# Mutational analysis of an antibody Fv against an N-acetyltransferase domain-containing protein

The target is an N-acetyltransferase domain-containing protein from Pseudomonadota.

Target sequence: MSDVRLEPVPGSDPGLTLALSASGLPIEDLGEPGRSFFRAVSSDGGTIGYAGIETCGDAVLLRSMVILPEHRGKSFGRSLIKETLKAVKESSAVFLATTTAAPFFESLGFVAVERADAPSAVLATRQLSGICPASATIMKLSNPPT

Starting Fv, numbered sequentially along each chain: VH: DVQLQESGPSLVKPSQTLSLTCSVTGDSDSIGALSWIRKFPGNRLEYMGYVWFDGSAHYNPSLKSRISITRDTSKNQYYLDLNSVTTEDTATYYCANGIFSYWGQGTLVTVSA VL: DIVLTQSPATLSVTPGNSVSLSCRASQSIGRLLHWYQQKSHESPRLLIKYASKLMSGIPSRFRGRGRGTRFRLSINSVETEDFGMYFCQQLNEFPYTFGGGTKLEIK

Here is the predicted structure of the unmutated complex.
């Protein structure tokens, strides 16, 4: 198992901003309220990537997820999602938007939803109302009840 | 690409435990969740439950007291145990990936005295 | 549990004609519905995900549509290879239930 732990970082963290920028991911709204960001650290102490969550009423938007290039292809992506979900308040409504990774998230139990079927609070986020391209796939985690 | 294959006994006696294995070959790291589904005589399908890549499992409430789904990542194998079977558990059992794009070929299990 | 009702139970058709199969959900499921084909002695084959998205390798004569509680699978110009069982499945809430199926058979 690829062990990863999350360390809180501010939206202004230089490592976060650099990693997102280098991966072509949005950085325009990192300082706004309702967001939490994390540095992902491997068991040997190295930074492997970053993740974020944004509160949207009763839903959560997973965002700003990146694995640094030197750590890709080592199953860290699944570990990053798992650890990020632990930081989410127990909720049946977890969303994300992706342009290229829909098959990966589907393998984890996310399902694609149309914008019309997403909560208004999720659609009103800066990510989905302006920052992400209209072609992005909105996905929902289809978890069973606990 | 991924291939799934079910294995186990084809005949089980009532009150015993039905135990099946799903073996994964190919890109086994692409399996994020593994589901078990069964098809009864008469073509009715039942979703039984799944195990997530972290080992947590979720079960159809209709089977909750009798079912266990587990995995062994070192062997790329997933297991179904169904306790206290009756003739009503006679079915073809399938494993499938979390997006249901890959299914095993199925294994018929008959529960009979 | 969400109940999916498929109709008709059996549909007889001459190859070359077109058909439409129905799946109705007991509550709204958005577009979270998959369609499967299952031929004798084979595993289910995912044809369409999310009500209308055709899987790679599936012929374009298959088309899915619908949202909410009413869904249809259409097959334009049925071919002999299309005969078999068709199932719908909802992914809106666990357990991810299936419909009772429609048997498509040669007339």
């Amino acid at each position: 198992m690829s062990d990863v732990r999350l360390e809180p970082v501010p939206g202004s963290d230089p490592g976060l901003t650099l990693a997102l920028s280098a991966s072509g991911l949005p950085i325009e709204d990192l300082g706004e309220p309702g967001r939490s960001f994390f540095r992902a650290v491997s068991s040997d102490g190295g930074t492997i990537g970053y993740a974020g969550i944004e509160t949207c009423g009763d839903a959560v938007l997973l965002r700003s997820m990146v694995i640094l290039p030197e750590h890709r292809g080592k199953s860290f992506g699944r570990s990053l999602i798992k650890e990020t979900l632990k930081a989410v308040k127990e909720s049946s409504a977890v969303f994300l938007a992706t342009t290229t990774a829909a098959p990966f998230f589907e393998s984890l139990g996310f399902v694609a939803v149309e914008r019309a079927d997403a909560p208004s609070a999720v659609l009103a986020t800066r990510q989905l109302s302006g920052i992400c391209p209209a072609s992005a796939t909105i996905m929902k985690l289809s978890n069973p009840p606990t | 690409d991924v291939q799934l294959q079910e294995s186990g006994p084809s005949l089980v006696k009532p009150s015993q435990t039905l135990s099946l294995t799903c073996s994964v070959t190919g890109d086994s790291d692409s399996i994020g969740a593994l589901s078990w589904i069964r098809k009864f005589p008469g073509n009715r399908l039942e979703y039984m439950g799944y195990v997530w890549f972290d080992g947590s499992a979720h079960y159809n409430p209709s089977l909750k007291s009798r079912i266990s789904i587990t995995r062994d990542t070192s062997k790329n194998q997933y297991y179904l145990d169904l306790n206290s079977v009756t003739t009503e558990d006679t079915a073809t059992y399938y494993c499938a990936n979390g997006i249901f794009s890959y299914w095993g070929q199925g294994t018929l299990v008959t529960v009979s005295a | 549990d969400i109940v999916l009702t498929q109709s008709p139970a059996t549909l007889s058709v001459t190859p070359g004609n077109s058909v439409s199969l129905s799946c109705r959900a007991s509550q709204s499921i958005g577009r979270l519905l998959h369609w499967y084909q299952q031929k004798s002695h084979e595993s289910p084959r995912l044809l369409i995900k999310y009500a209308s998205k055709l899987m790679s390798g599936i012929p374009s004569r298959f088309r899915g549509r619908g949202r909410g509680t009413r869904f249809r699978l259409s097959i334009n110009s049925v071919e002999t290879e299309d005969f078999g069982m068709y199932f719908c499945q909802q992914l809106n809430e666990f357990p991810y239930t299936f419909g009772g199926g429609t048997k498509l058979e040669i007339k």

All structures and binding outcomes described here are computational predictions rather than measurements.

(1) If the starting Fv receives heavy-chain Ser30→Lys, it is predicted to bind far less strongly. In CDR-H1, the serine only grazes target Ser107, yet the lysine candidate cannot be placed reliably on the target. So marginal a contact does not explain the loss, although the added positive charge may be unwelcome in a loop that binds target Arg78. The starting Fv remains the parent sequence, meaning the best design so far.

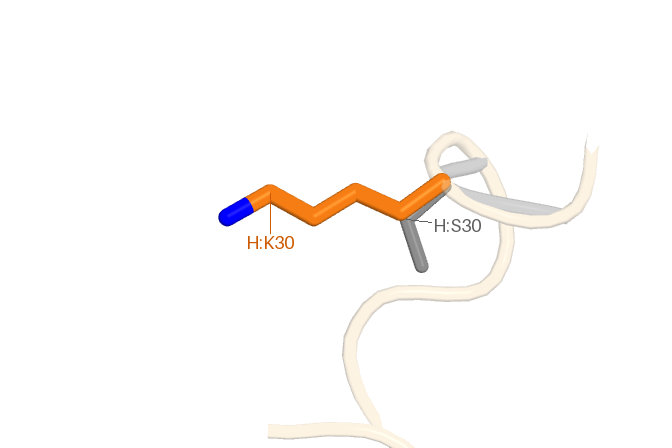
Heavy-chain Ser30→Lys, with the old side chain gray and the new one orange; target residues, blue in other close-ups, are too distant to be drawn. Throughout, dashed lines are the polar contacts of just the one model drawn; a bond that most other predictions lack is treated as absent in the text.

(2) Engineered into the parent sequence, heavy-chain Ile99→Asn loosens predicted binding. Both side chains rest against target Glu106 from CDR-H3, so the contacts alone do not account for the difference. Isoleucine may cover the aliphatic part of the glutamate better, while an amide is costlier to remove from water. Isoleucine stays.

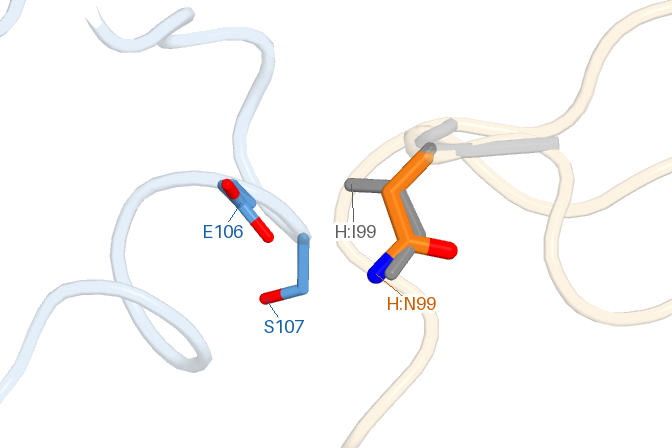
Heavy-chain Ile99→Asn with target Glu106 and Ser107.

(3) Predicted affinity for the light-chain Tyr50→Gly candidate falls sharply. This CDR-L2 tyrosine lies against target Glu106, Val111 and Ala112, and hydrogen-bonds to Glu106 and the Ala112 backbone. With glycine, no dependable binding mode emerges, presumably because both the ring's packing surface and its hydroxyl are gone. The tyrosine is retained.

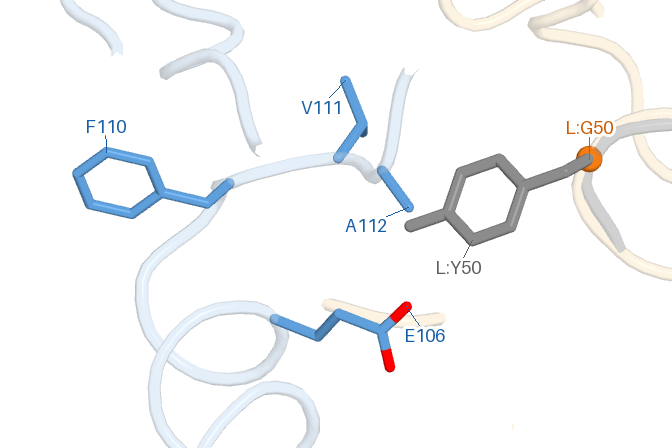
Light-chain Tyr50→Gly, superimposed on the parent pose, with target Glu106, Phe110, Val111 and Ala112.

(4) Introducing heavy-chain Ser56→Asp greatly raises predicted affinity. The CDR-H2 serine has no lasting contact, whereas aspartate lies against target Lys82 and forms a salt bridge with it. Heavy-chain Asp54 now pairs with the same lysine, heavy-chain Trp52 packs against target Leu108, and light-chain Asn92 hydrogen-bonds to target Lys140. In exchange, light-chain Leu91 and Tyr96 give up hydrogen bonds to target Ser142, and heavy-chain Tyr50 leaves target Pro144. Matching an acidic loop to a basic helix appears to outweigh these losses, and this candidate becomes the parent sequence.

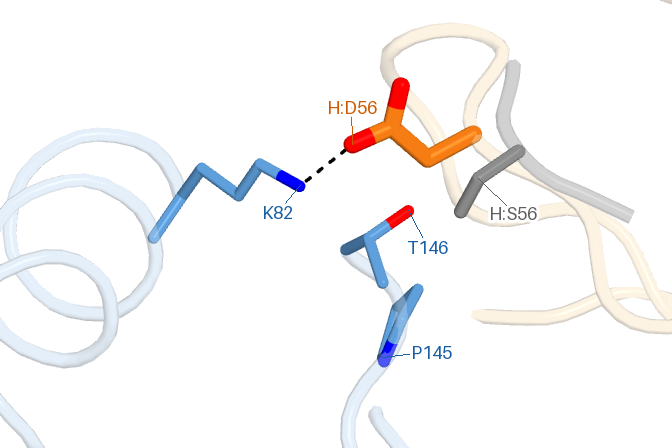
Heavy-chain Ser56→Asp with target Lys82, Pro145 and Thr146.

(5) Of the parent sequence and the light-chain Lys49→Tyr candidate, the better predicted binder is the parent, by a wide margin. This framework lysine forms a salt bridge with target Glu106, and with tyrosine the position of the Fv becomes uncertain. A neutral ring probably cannot replace a positive charge opposite the glutamate, and the mutation is discarded.

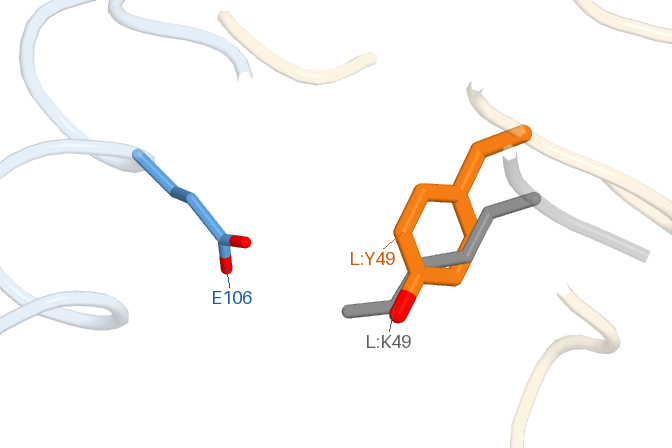
Light-chain Lys49→Tyr with target Glu106.

(6) If the parent sequence receives heavy-chain Tyr50→Arg/light-chain Lys49→Arg, it is expected to bind more strongly. The heavy-chain tyrosine, which by now touches target Pro145 and hydrogen-bonds to the Asn143 backbone, gives way to an arginine bonded to the target Ser142 backbone. The light-chain arginine preserves the salt bridge to target Glu106. Elsewhere, heavy-chain Asp54 pairs with target Lys86 but approaches the like-charged Glu83, heavy-chain Pro61 meets target Pro145, and heavy-chain Trp52 loses target Leu85. Neither mutation can be credited alone, and both are carried forward.

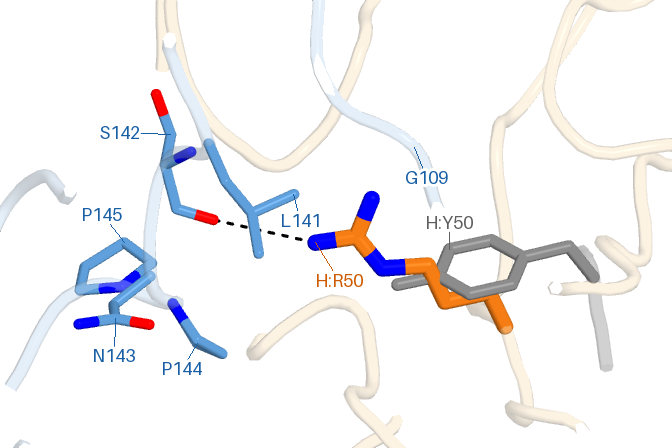
Heavy-chain Tyr50→Arg with target Gly109 and Leu141 through Pro145.

(7) Engineered into this new parent sequence, heavy-chain His58→Ile tightens modelled binding. Both residues sit against target Pro144 from CDR-H2, but the nonpolar isoleucine may suit the proline ring better. Heavy-chain Asp56 also gains a salt bridge to target Lys89, which could contribute, while heavy-chain Gly32 loses its backbone hydrogen bond to target Ser107. The mutation joins the parent sequence.

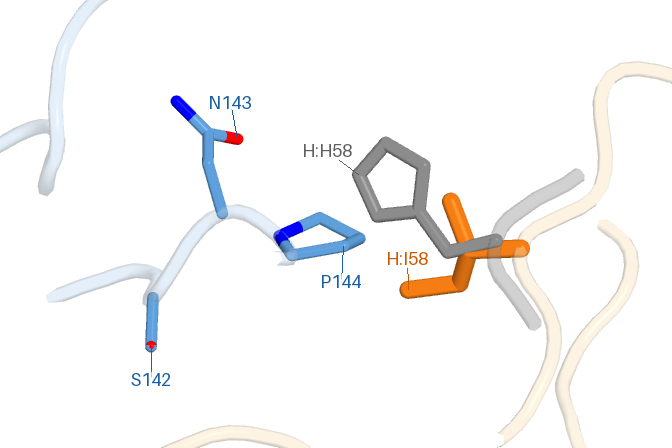
Heavy-chain His58→Ile with target Ser142, Asn143 and Pro144.

(8) Predicted affinity for the light-chain Gly30→Asn/Phe94→His candidate goes down. In CDR-L1, asparagine packs against target Asp117, which glycine scarcely reaches. In CDR-L3, phenylalanine covers target Pro144 and bonds through its backbone to Ser142, whereas histidine only brushes that loop. Heavy-chain Asp56 also loses its packing against target Lys82 and its bridge to Lys89, although heavy-chain Gly32 and Asp54 regain bonds to target Ser107 and Lys82, respectively. Lost packing against the proline is a plausible cause, but the two mutations are not separated. Neither is kept.

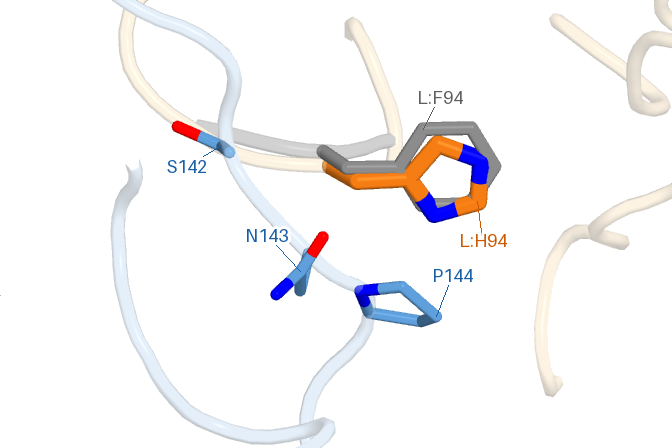
Light-chain Phe94→His with target Ser142, Asn143 and Pro144.

(9) Introducing heavy-chain Asp56→Ser greatly lowers computed affinity. In the parent sequence, the aspartate lies against target Lys82 and Lys86 and forms salt bridges with Lys82 and Lys89. Restoring serine leaves no well-defined complex despite the other adopted mutations, which supports charge pairing as the source of the earlier gain here. Aspartate stays.

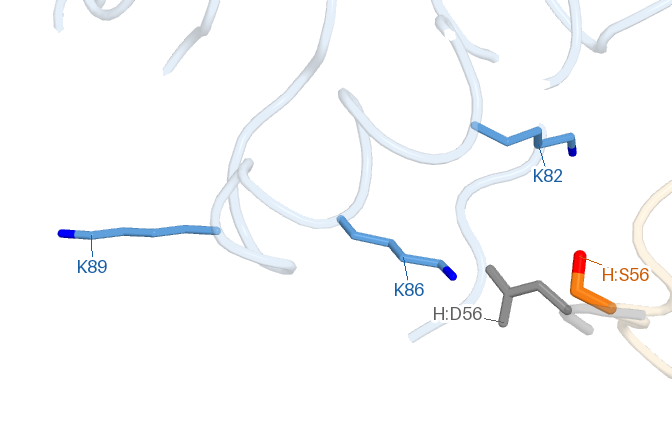
Heavy-chain Asp56→Ser with target Lys82, Lys86 and Lys89.

(10) Between the parent sequence and the heavy-chain Ile31→Asn candidate, neither is predicted to bind clearly better. The CDR-H1 isoleucine makes only glancing contact with target Arg78, while asparagine hydrogen-bonds to it through the backbone. The starting Fv makes such a bond with isoleucine, suggesting that it depends little on the side chain. The parent sequence is unchanged.

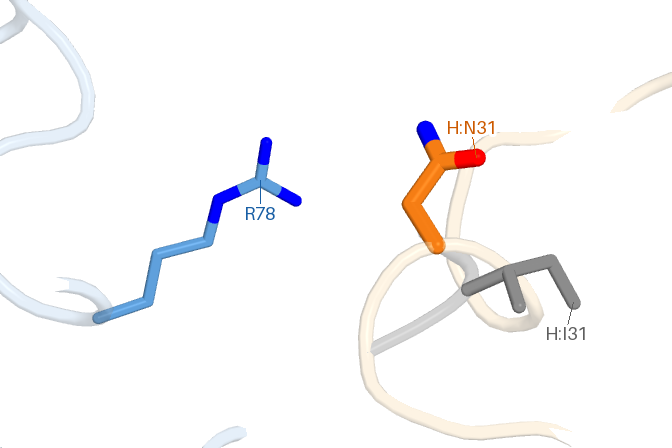
Heavy-chain Ile31→Asn with target Arg78.

(11) If the parent sequence receives heavy-chain Phe53→Tyr, it is predicted to bind about as strongly. The CDR-H2 phenylalanine lies across target Arg78, Ser79, Lys82 and Leu108. Tyrosine keeps most of this packing and hydrogen-bonds to the Arg78 and Ser79 backbone, while heavy-chain Asp54 gains a bridge to target Lys82. The new bonds may merely repay the cost of taking the hydroxyl out of water. The mutation is not adopted.

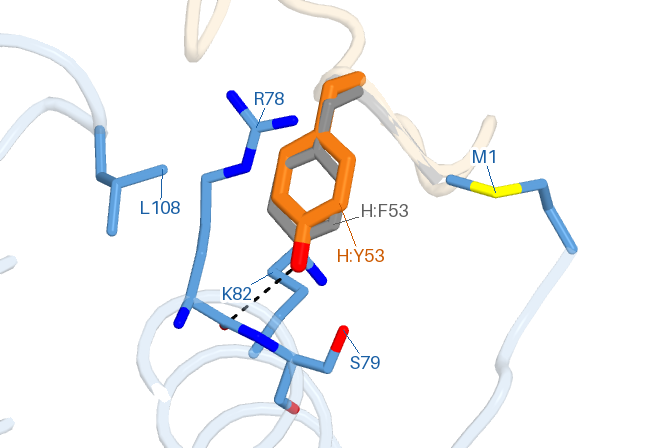
Heavy-chain Phe53→Tyr with target Arg78, Ser79, Lys82 and Leu108.

(12) Engineered into the parent sequence, heavy-chain Asp56→Asn/light-chain Phe94→Tyr severely loosens predicted binding, and no trustworthy arrangement of the complex results. Asparagine keeps the aspartate's shape but lacks the charge that pairs with target Lys82 and Lys89, while tyrosine adds a hydroxyl to the ring that covers target Pro144. Lost charge would agree with the serine reversion, although the tyrosine may also contribute. Both mutations are dropped.

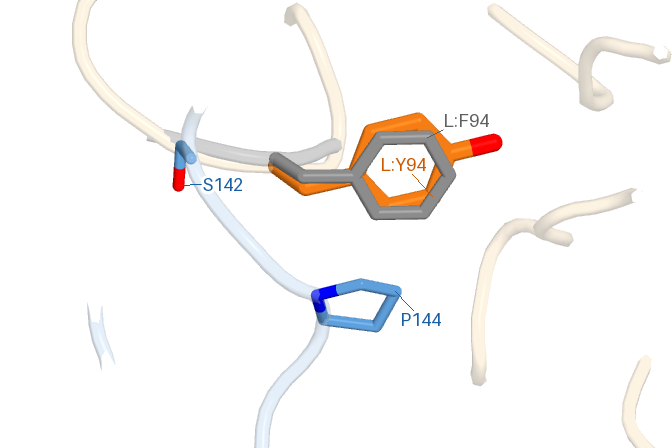
Light-chain Phe94→Tyr, superimposed on the parent pose, with target Ser142 and Pro144.

(13) Predicted affinity for the light-chain Tyr96→Ser candidate stays about the same. By this stage the CDR-L3 tyrosine only skims target Gly109, Leu141 and Ser142, and serine makes no persistent contact. A backbone hydrogen bond to target Ser142 passes from light-chain Phe94 to Asn92. The ring seems dispensable here, but the parent sequence stands.

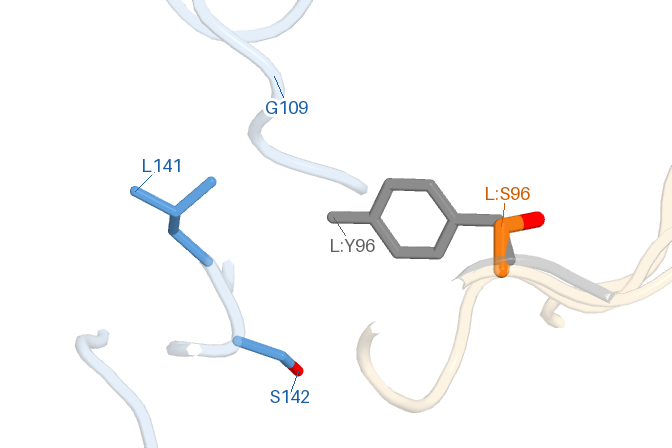
Light-chain Tyr96→Ser with target Gly109, Leu141 and Ser142.

(14) Introducing heavy-chain Trp52→Arg/light-chain Leu91→Tyr steeply lowers modelled affinity and leaves the binding mode unresolved. The CDR-H2 tryptophan rests against target Lys82 and Leu108 and hydrogen-bonds to the Leu108 backbone, while the CDR-L3 leucine contacts target Val111. Arginine may be repelled by the lysine, and tyrosine may crowd the valine. Either or both could be responsible, and neither is kept.

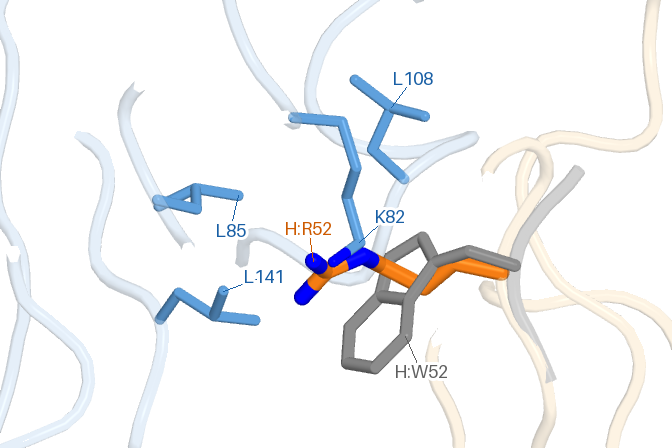
Heavy-chain Trp52→Arg, superimposed on the parent pose, with target Lys82, Leu85, Leu108 and Leu141.

(15) Of the parent sequence and the heavy-chain Phe53→Trp candidate, neither is the clearly better predicted binder. Tryptophan maintains packing with target Arg78, Ser79 and Lys82 but gives up Leu108. Together with the tyrosine result, this suggests that the helix surface accepts aromatic rings of different sizes. Phenylalanine remains.

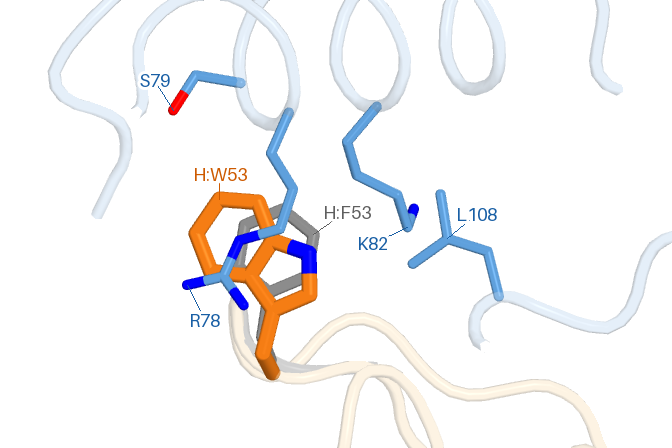
Heavy-chain Phe53→Trp with target Arg78, Ser79, Lys82 and Leu108.

(16) If the parent sequence receives light-chain Leu32→Ile, it is expected to bind about as strongly. The CDR-L1 leucine touches target Val111 and Val113, whereas isoleucine retains only Val111. The backbone bond to target Ser142 again moves from light-chain Phe94 to Asn92. Either isomer apparently gives enough nonpolar cover, and the mutation is not carried forward.

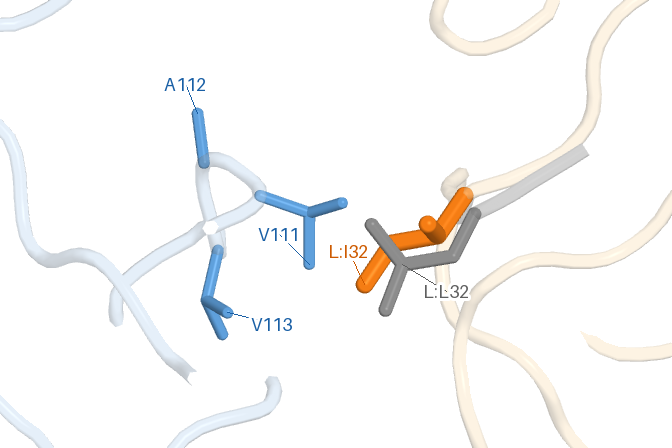
Light-chain Leu32→Ile with target Val111, Ala112 and Val113.

The best design overall is candidate 7, which carries heavy-chain Tyr50→Arg/Ser56→Asp/His58→Ile and light-chain Lys49→Arg. Its interface is modelled with confidence, and it is predicted to bind far more strongly than the starting Fv.

Final sequence: VH: DVQLQESGPSLVKPSQTLSLTCSVTGDSDSIGALSWIRKFPGNRLEYMGRVWFDGDAIYNPSLKSRISITRDTSKNQYYLDLNSVTTEDTATYYCANGIFSYWGQGTLVTVSA VL: DIVLTQSPATLSVTPGNSVSLSCRASQSIGRLLHWYQQKSHESPRLLIRYASKLMSGIPSRFRGRGRGTRFRLSINSVETEDFGMYFCQQLNEFPYTFGGGTKLEIK

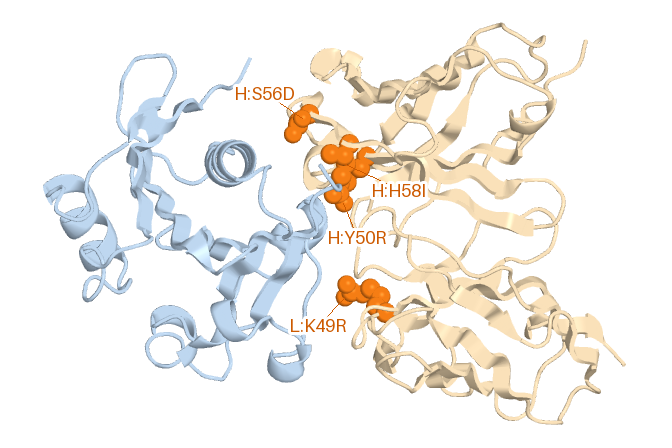
The final complex, with the target pale blue, the Fv pale orange and side chains that differ from the start as orange spheres.

The predictions favor a binder that complements two oppositely charged regions of the target. The helix bearing Lys82 and Lys86, with nearby Lys89, calls for aspartate at heavy-chain position 56, the largest gain observed. Target Glu106 calls for lysine or arginine at light-chain position 49, beside a tyrosine at light-chain position 50 that both packs and hydrogen-bonds. Isoleucine is favored at heavy-chain positions 58 and 99, against target Pro144 and Glu106, respectively. Heavy-chain Arg50 and Trp52 and light-chain Leu91 and Phe94 also appear worth keeping, though the evidence comes only from paired mutations.

The predictions tolerate phenylalanine, tyrosine or tryptophan at heavy-chain position 53, as well as the substitutions tried at heavy-chain position 31 and light-chain positions 32 and 96. They argue against neutralizing either key charge, stripping the ring from light-chain Tyr50, or placing lysine at heavy-chain position 30.